The target is a transcriptional regulator from Staphylococcus, or possibly one domain of it. The site is largely helical and mixes nonpolar side chains with amides and acidic groups. The binder is a nanobody of 113 residues.

Target sequence: MDSQSIFNHLTAIYRPYTKFFQPVFEEFDVYPAQWLVLKDIAQNAPTTLVQISKRRAIEKPTTRKILKVLSDKSLLTIELGEDKREKLLSFSEKGQQLYGAINTRICDVQDKIIENTGLSDDELNYAIQVIQKIHEQIINMEE

Starting nanobody: QVQLVESGGGLVQPGRSLRLSCAASGYLNSNYELAWYRQAPGKQRELVASIITSPLINYADSVKGRFTISRDNGKNTVYLQMNSLKPEDTAVYYCNVIDKDYWGQGTQVTVSS

Structure prediction before any mutation:
Amino acid sequence: MDSQSIFNHLTAIYRPYTKFFQPVFEEFDVYPAQWLVLKDIAQNAPTTLVQISKRRAIEKPTTRKILKVLSDKSLLTIELGEDKREKLLSFSEKGQQLYGAINTRICDVQDKIIENTGLSDDELNYAIQVIQKIHEQIINMEE
Amino acid sequence: QVQLVESGGGLVQPGRSLRLSCAASGYLNSNYELAWYRQAPGKQRELVASIITSPLINYADSVKGRFTISRDNGKNTVYLQMNSLKPEDTAVYYCNVIDKDYWGQGTQVTVSS
């Protein structure tokens, strides 16, 4: 088994995989960049524009435009922080419901892909451990 | 096939605490919304709490401030920490994957003086 084969398969999966989500994004009138911001808020709320910009590697002006669109759709709540210097972003009730609906559809796509492979639970768990170990090694080498 | 197994129920006095656990056997997508429901005798099953992520949690009004839901995707487990228990919390507690027909067998919680 050569090392190149593992990485060739990992890179080859990404584009076909993400293509399955295009109909979901169209149904909910959400663009991929907006979804990335919604996911960041889902993981990190309460959060700020600056923090989202850094974590997602999206420039501040672009992040601001995305957040304005999401806010105009009533998907966000904005509160002032303890010292009133920063705006803290979280989901509104509508935002939580929208995120949950999209998230469920994404989970359903992922499960359908996996089910159609016929892989056992043990095979899947082993594959996850392998990918996690490689991921951890790469992260450790950055430092 | 996913199977959910609840544990941690029991008989406790009012004001005490219990921690429920629900472990999934088999593969479970870690992004699904997980929930605790409860059903008292003669009543309909009601949502107690649900979680997608740590910031995205819902609670029934009757338990807000007293119960805390959490999940550990590394152990494929969801928890319900139940504090300041009241007799009206007496029920069979079930874990569930929201929008899916994945239910556990339930665990009995009885709060009695």

All structures and binding effects described here are model predictions, and experiments might show otherwise. Residues are numbered sequentially along each chain, not by an antibody scheme.

At the start, the nanobody's CDR1 loop lies against target Asn103, Cys107, Asp108, Gln110, Asp111 and Asp121. CDR2 meets target Ala42, Gln43, Ala45, Phe91, Gln96 and Tyr99, while Lys100 of CDR3 forms a salt bridge with target Asp108. Each variant is made from the running best, initially this nanobody, and all mutations are in the binder.

## Variant 1: position 53

The mutation p.Thr53Ile replaces a CDR2 threonine that hydrogen-bonds to the backbone of target Ala42. Predicted affinity declines from that of the running best.

Isoleucine rests against target Ala42 and Gln43, but the hydrogen bond is gone, and binder Pro55 loses contact with target Gln43 and Ala45. The threonine hydroxyl probably positions the loop in a way that added hydrocarbon cannot.

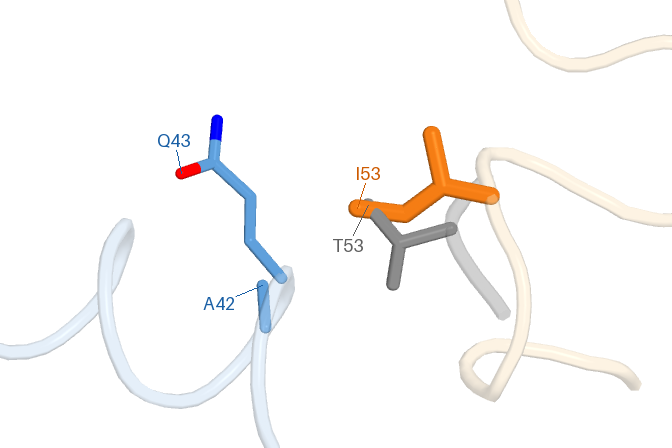
The p.Thr53Ile mutation beside target Ala42 and Gln43, with the old side chain gray, the new one orange and target residues blue. The close-ups each come from a single predicted structure, whose polar contacts are dashed; some don't hold up in repeat predictions, and the text doesn't count them.

## Variant 2: position 29

In CDR1, Asn29 lies against target Cys107 and hydrogen-bonds to target Gln110 and Asp111. Introduce p.Asn29Tyr and the result is a steep decline in predicted binding.

No reliable bound arrangement emerges, so new contacts cannot be described. A large aromatic ring may be a poor fit where a compact amide serves neighboring polar groups.

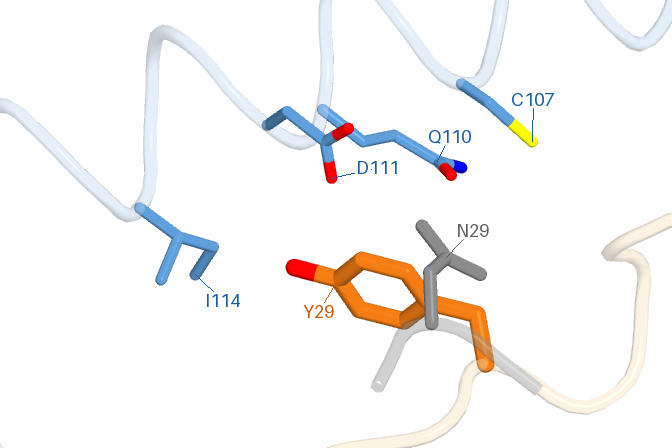
The p.Asn29Tyr mutation with target Cys107, Gln110, Asp111 and Ile114.

## Variant 3: position 99

Asp99 of CDR3 only grazes target Thr104. The p.Asp99Gly mutation boosts predicted affinity for the target and is carried forward in the new running best.

Glycine makes no lasting contact with the target, so direct contacts do not explain the gain. Removing a negative charge near an acidic surface may help, as may greater backbone freedom.

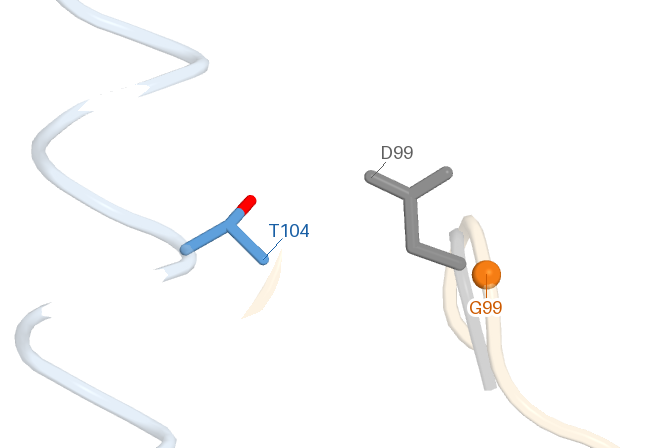
The p.Asp99Gly mutation with target Thr104.

## Variant 4: position 29

The mutation p.Asn29Lys puts a long, positively charged side chain in place of the amide that contacts target Cys107, Gln110 and Asp111. Computed binding is sharply down against the running best.

Lysine forms a salt bridge with target Asp111 and hydrogen-bonds to target Gln110 and the Cys107 backbone, and binder Lys100 also pairs with Asp111. However, binder Tyr27 loses its backbone hydrogen bond to target Asp121, and binder Tyr32 its bond to target Asp108. Accommodating the longer side chain seems to cost more than the charge pairing returns.

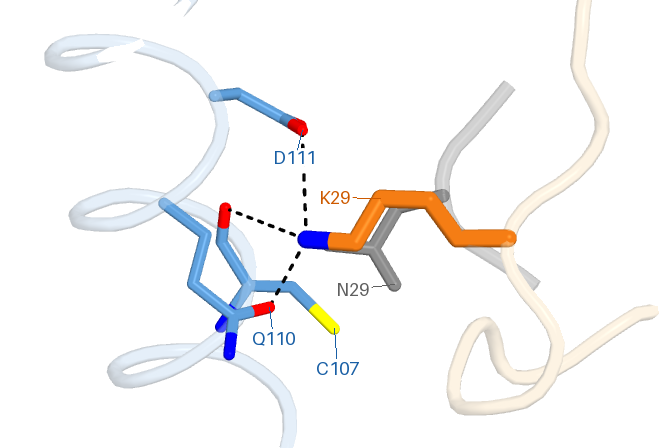
The p.Asn29Lys mutation with target Cys107, Gln110 and Asp111.

## Variant 5: position 27

Tyr27 of CDR1 leans on target Leu124 and hydrogen-bonds through its backbone to target Asp121. With p.Tyr27Ser, predicted affinity falls far below that of the running best.

The variant cannot be placed on the target with confidence. Serine retains the same backbone groups, so the likelier cause is the loss of nonpolar bulk at this end of the site.

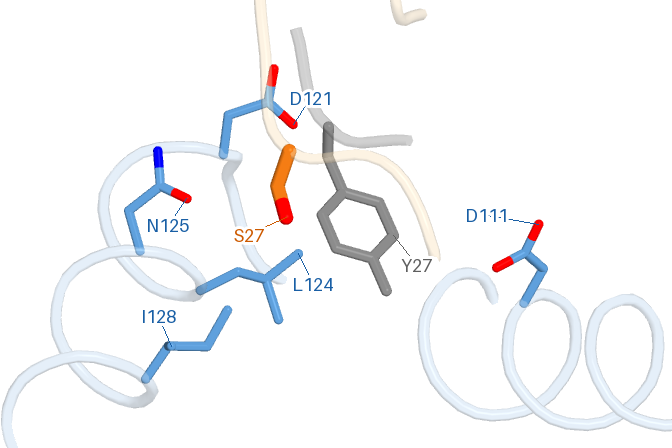
The p.Tyr27Ser variant laid onto the earlier design's pose, with target Asp111, Asp121, Leu124, Asn125 and Ile128.

## Variant 6: positions 32 and 56

Binder Tyr32 lies against target Cys107 and Asp111 and hydrogen-bonds to target Asp108 and Asp111. Binder Leu56 nestles among target Ala42, Phe91, Gln96 and Tyr99. Introduce p.Tyr32Phe with p.Leu56Asp and what follows is a large decline in modelled binding.

The complex is too uncertain for contacts to be assigned. Either mutation could be responsible: phenylalanine lacks the hydroxyl that can bond to the aspartates, and aspartate brings a charge into a largely nonpolar patch.

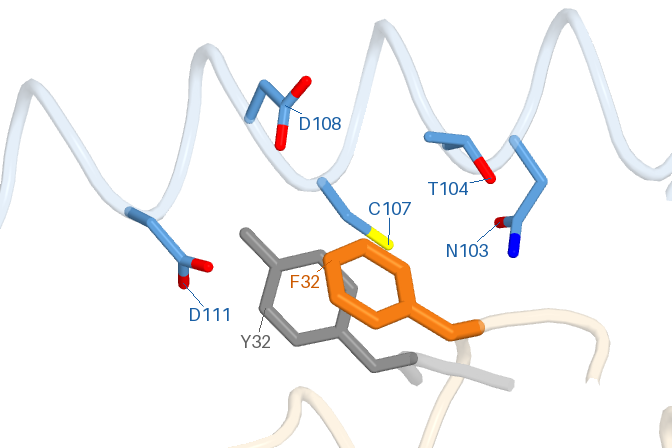
The p.Tyr32Phe mutation with target Asn103, Thr104, Cys107, Asp108 and Asp111.

## Variant 7: positions 32 and 55

Here p.Tyr32Trp enlarges the ring facing target Cys107, Asp108 and Asp111, while p.Pro55Ser removes a CDR2 proline that touches target Gln43 and Ala45. Together the mutations severely compromise predicted affinity.

No dependable binding geometry is found. Tryptophan may be unable to reproduce tyrosine's hydrogen bonds, and serine may loosen a loop that proline stiffens, but the effects cannot be separated.

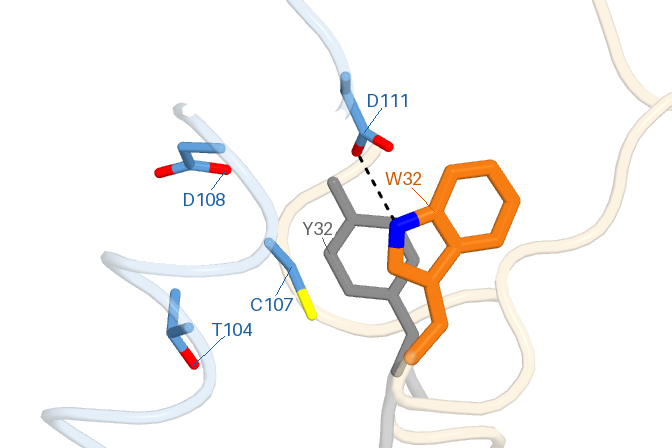
The p.Tyr32Trp mutation with target Thr104, Cys107, Asp108 and Asp111.

## Variant 8: positions 32 and 56

The mutation p.Tyr32Phe removes the hydroxyl from the residue bonded to target Asp108 and Asp111, and p.Leu56Val shortens the side chain set among target Ala42, Phe91, Gln96 and Tyr99. Predicted binding is far down against the running best.

Valine keeps leucine's partners, binder Pro55 gains contact with target Ala42, and the backbone of binder Ile57 gains a hydrogen bond to target Gln96. Phenylalanine still lies against target Cys107 and Asp111 but bonds to neither aspartate. That loss is the likelier cause, although neither mutation is tested alone.

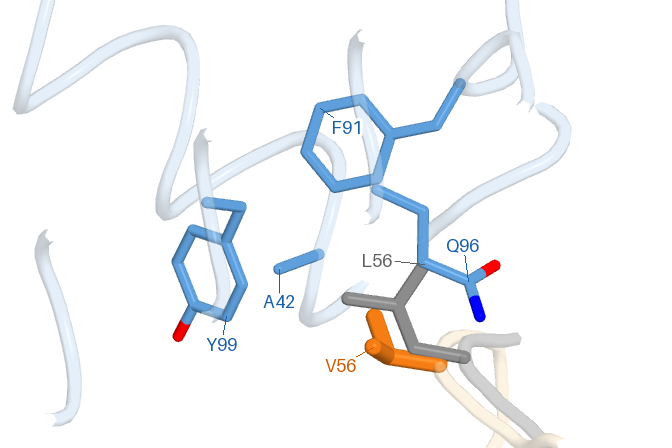
The p.Leu56Val mutation with target Ala42, Phe91, Gln96 and Tyr99.

## Variant 9: positions 29 and 31

Binder Asn29 engages target Cys107, Gln110 and Asp111, and the backbone of binder Asn31 hydrogen-bonds to target Asn103. For p.Asn29Ser with p.Asn31Ser, the affinity prediction is a large decline from the running best.

Ser31 preserves the backbone bond, but Ser29 merely brushes target Cys107 and Asp111. Binder Tyr27 gives up its bond to target Asp121 and touches target Asp111, while binder Tyr32 gains a bond to the backbone of target Asp108. Serine is probably too short to reach Asn29's partners, though the change at position 31 may also contribute.

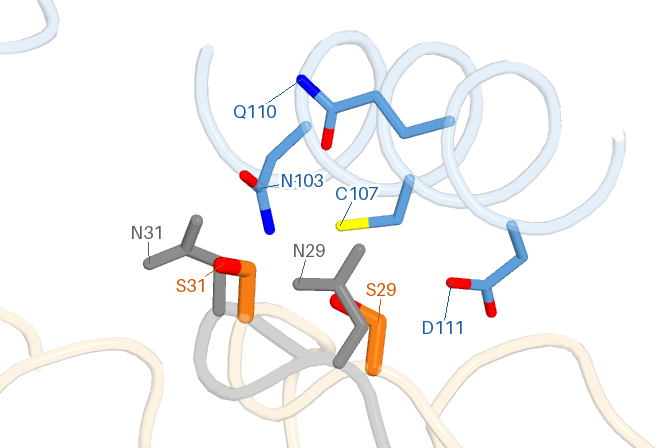
The p.Asn29Ser and p.Asn31Ser mutations with target Asn103, Cys107, Gln110 and Asp111.

## Variant 10: positions 32 and 56

Binder Tyr32 contacts target Cys107 and bonds to target Asp108 and Asp111, while binder Leu56 occupies the patch around target Phe91 and Tyr99. Introduce p.Tyr32Arg with p.Leu56Val and predicted binding improves. Both mutations join Gly99 in the running best.

Arginine lies along target Cys107 and Asp108, hydrogen-bonds to the Cys107 backbone and forms salt bridges with both aspartates. Valine keeps leucine's partners, and binder Pro55 and Ile57 gain the same contacts as in variant 8. Binder Tyr27 loses its bond to target Asp121, and binder Lys100 its salt bridge with target Asp108.

This variant differs from variant 8 only at position 32, so arginine is clearly favored over phenylalanine, probably because its guanidinium group offers the carboxylates both charge and hydrogen bond donors. Whether valine itself helps remains unknown.

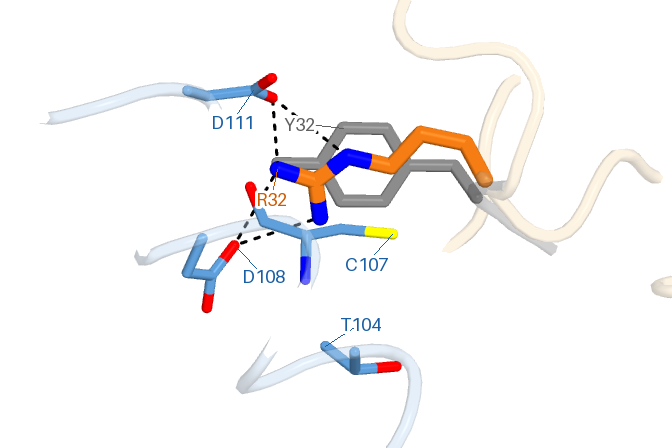
The p.Tyr32Arg mutation with target Thr104, Cys107, Asp108 and Asp111.

## Variant 11: position 26

Gly26 of CDR1 makes only glancing contact with target Asp121. The p.Gly26Asp mutation leaves predicted affinity about the same and is not retained.

Aspartate finds no stable partner, and binder Tyr27 loses contact with target Leu124. Position 26 appears peripheral enough to tolerate a negative charge.

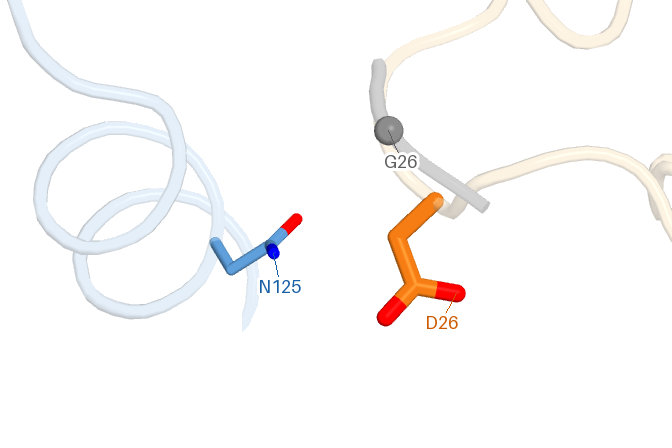
The p.Gly26Asp mutation with target Asn125, the old binder laid onto the new pose.

## Variant 12: positions 29 and 53

Here p.Asn29Tyr replaces the amide bonded to target Gln110 and Asp111, and p.Thr53Gln replaces the threonine bonded to the backbone of target Ala42. Modelled binding is steeply down against the running best.

Tyrosine touches and hydrogen-bonds to target Asp111 but no longer engages target Cys107 or Gln110. Glutamine rests on target Ala42 and Gln43 and bonds to target Tyr99 instead of the Ala42 backbone, while binder Pro55 loses contact with Ala42. Variant 2 makes tyrosine a strong suspect, but glutamine may share the blame.

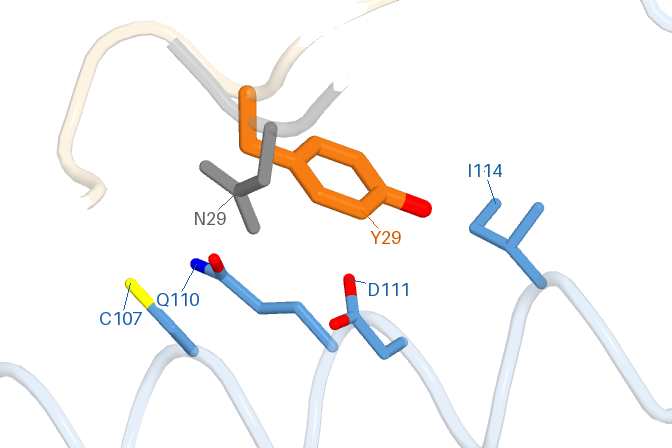
The p.Asn29Tyr mutation with target Cys107, Gln110, Asp111 and Ile114.

## Variant 13: positions 27 and 58

Binder Tyr27 now lies across target Asp121, Leu124 and Ile128, and binder Asn58 hydrogen-bonds to target Gln96. With p.Tyr27Val and p.Asn58Arg, predicted affinity shows no real departure from the running best, and neither mutation is kept.

Valine touches only target Asp121, and arginine scarcely reaches target Gln96. Unless the mutations offset each other, neither the ring nor the amide is essential. Valine may supply nonpolar bulk that serine lacks, although serine is tested in a different background.

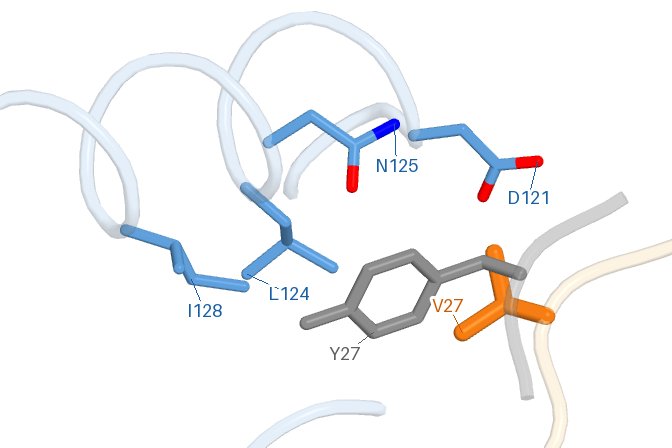
The p.Tyr27Val mutation with target Asp121, Leu124, Asn125 and Ile128.

## Variant 14: position 52

Ile52 of CDR2 presses against target Tyr99. Introduce p.Ile52Thr and the outcome is a large drop in computed binding.

Threonine still touches target Tyr99, but binder Thr53 loses its bond to the backbone of target Ala42, and binder Pro55 parts from target Ala42 and Gln43. Isoleucine's hydrophobic bulk probably supports the shape of the surrounding loop.

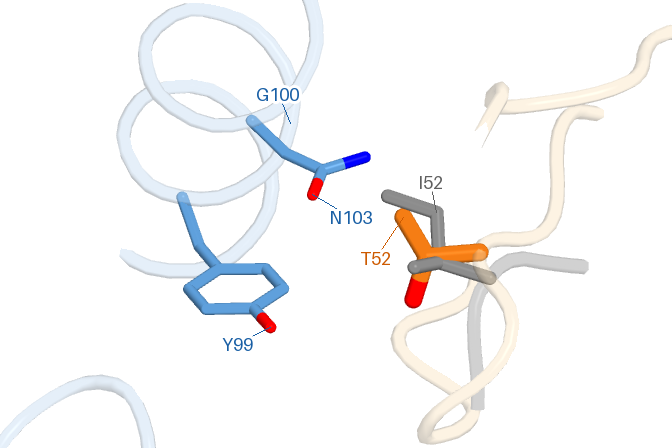
The p.Ile52Thr mutation with target Tyr99, Gly100 and Asn103.

## Variant 15: position 57

Ile57 of CDR2 hydrogen-bonds through its backbone to target Gln96. The p.Ile57Val mutation essentially spares predicted affinity, and the running best stays as it is.

Valine makes the same bond, as is reasonable for a conservative change at a residue that interacts through its main chain.

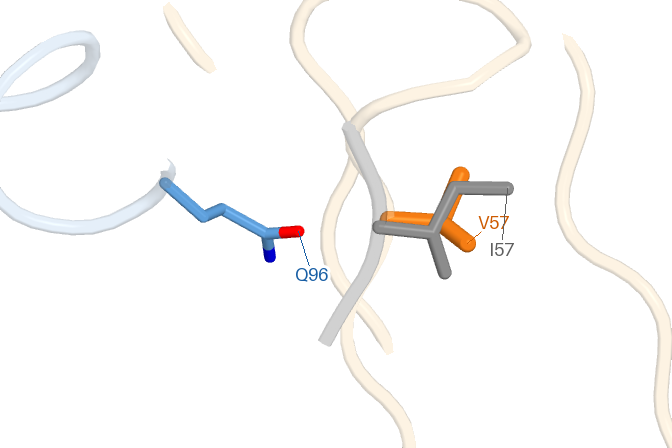
The p.Ile57Val mutation with target Gln96.

## Variant 16: position 31

The mutation p.Asn31Ile alters the CDR1 residue whose backbone bonds to target Asn103. Predicted binding is far down against the running best.

No trustworthy placement on the target results, and a backbone contact alone does not explain the loss. Asparagine may permit a loop conformation that the branched, nonpolar isoleucine disfavors.

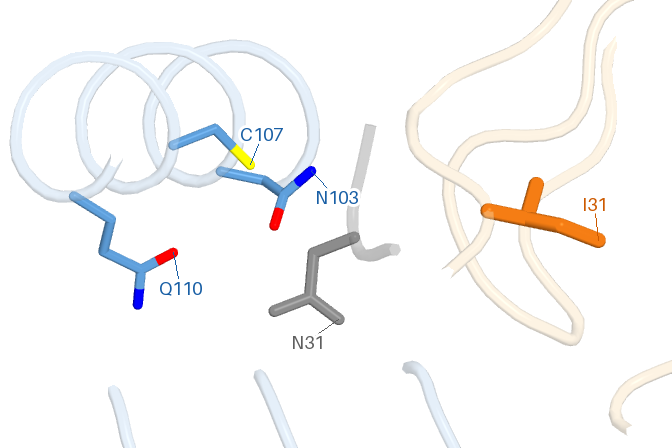
The p.Asn31Ile variant laid onto the earlier design's pose, with target Asn103, Cys107 and Gln110.

## The resulting design

The overall best is variant 10, which carries p.Tyr32Arg, p.Leu56Val and p.Asp99Gly. It is predicted to bind far better than the starting nanobody, and its interface is modelled with confidence.

Final nanobody: QVQLVESGGGLVQPGRSLRLSCAASGYLNSNRELAWYRQAPGKQRELVASIITSPVINYADSVKGRFTISRDNGKNTVYLQMNSLKPEDTAVYYCNVIGKDYWGQGTQVTVSS

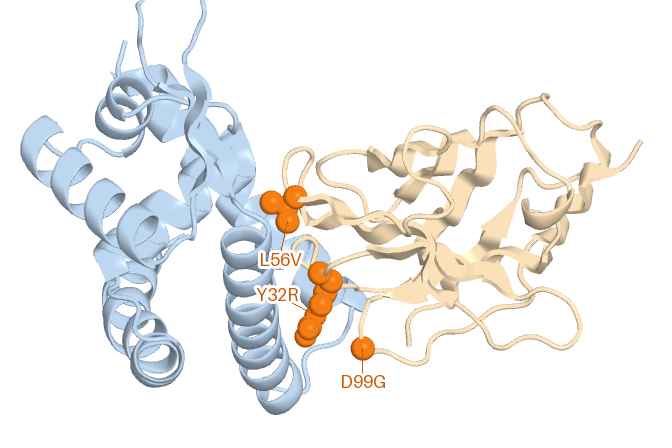
The whole final complex, with the target pale blue, the binder pale orange and side chains that differ from the start as orange spheres.

## What this target wants from a binder

Against target Cys107, Asp108, Gln110 and Asp111, the predictions favor well-placed hydrogen bond donors in CDR1: arginine at position 32 and a compact asparagine at 29, with asparagine also retained at 31. Positive charge alone is not enough, since lysine at 29 forms a salt bridge yet fares much worse. In CDR3, glycine is favored over aspartate at 99.

Against target Ala42, Phe91, Gln96 and Tyr99, they favor a largely nonpolar CDR2, with isoleucine at 52, proline at 55 and an aliphatic side chain such as valine at 56, plus a threonine at 53 to bond to the target backbone. Binder position 27 appears to need some nonpolar bulk, while 26, 57 and 58 tolerate the mutations tried.

The predictions argue against tyrosine or lysine at binder position 29, serine at 27, isoleucine at 31 or 53, and threonine at 52. On the weaker evidence of paired mutations, they also discourage phenylalanine or tryptophan at 32, serine at 29, 31 or 55, and aspartate at 56.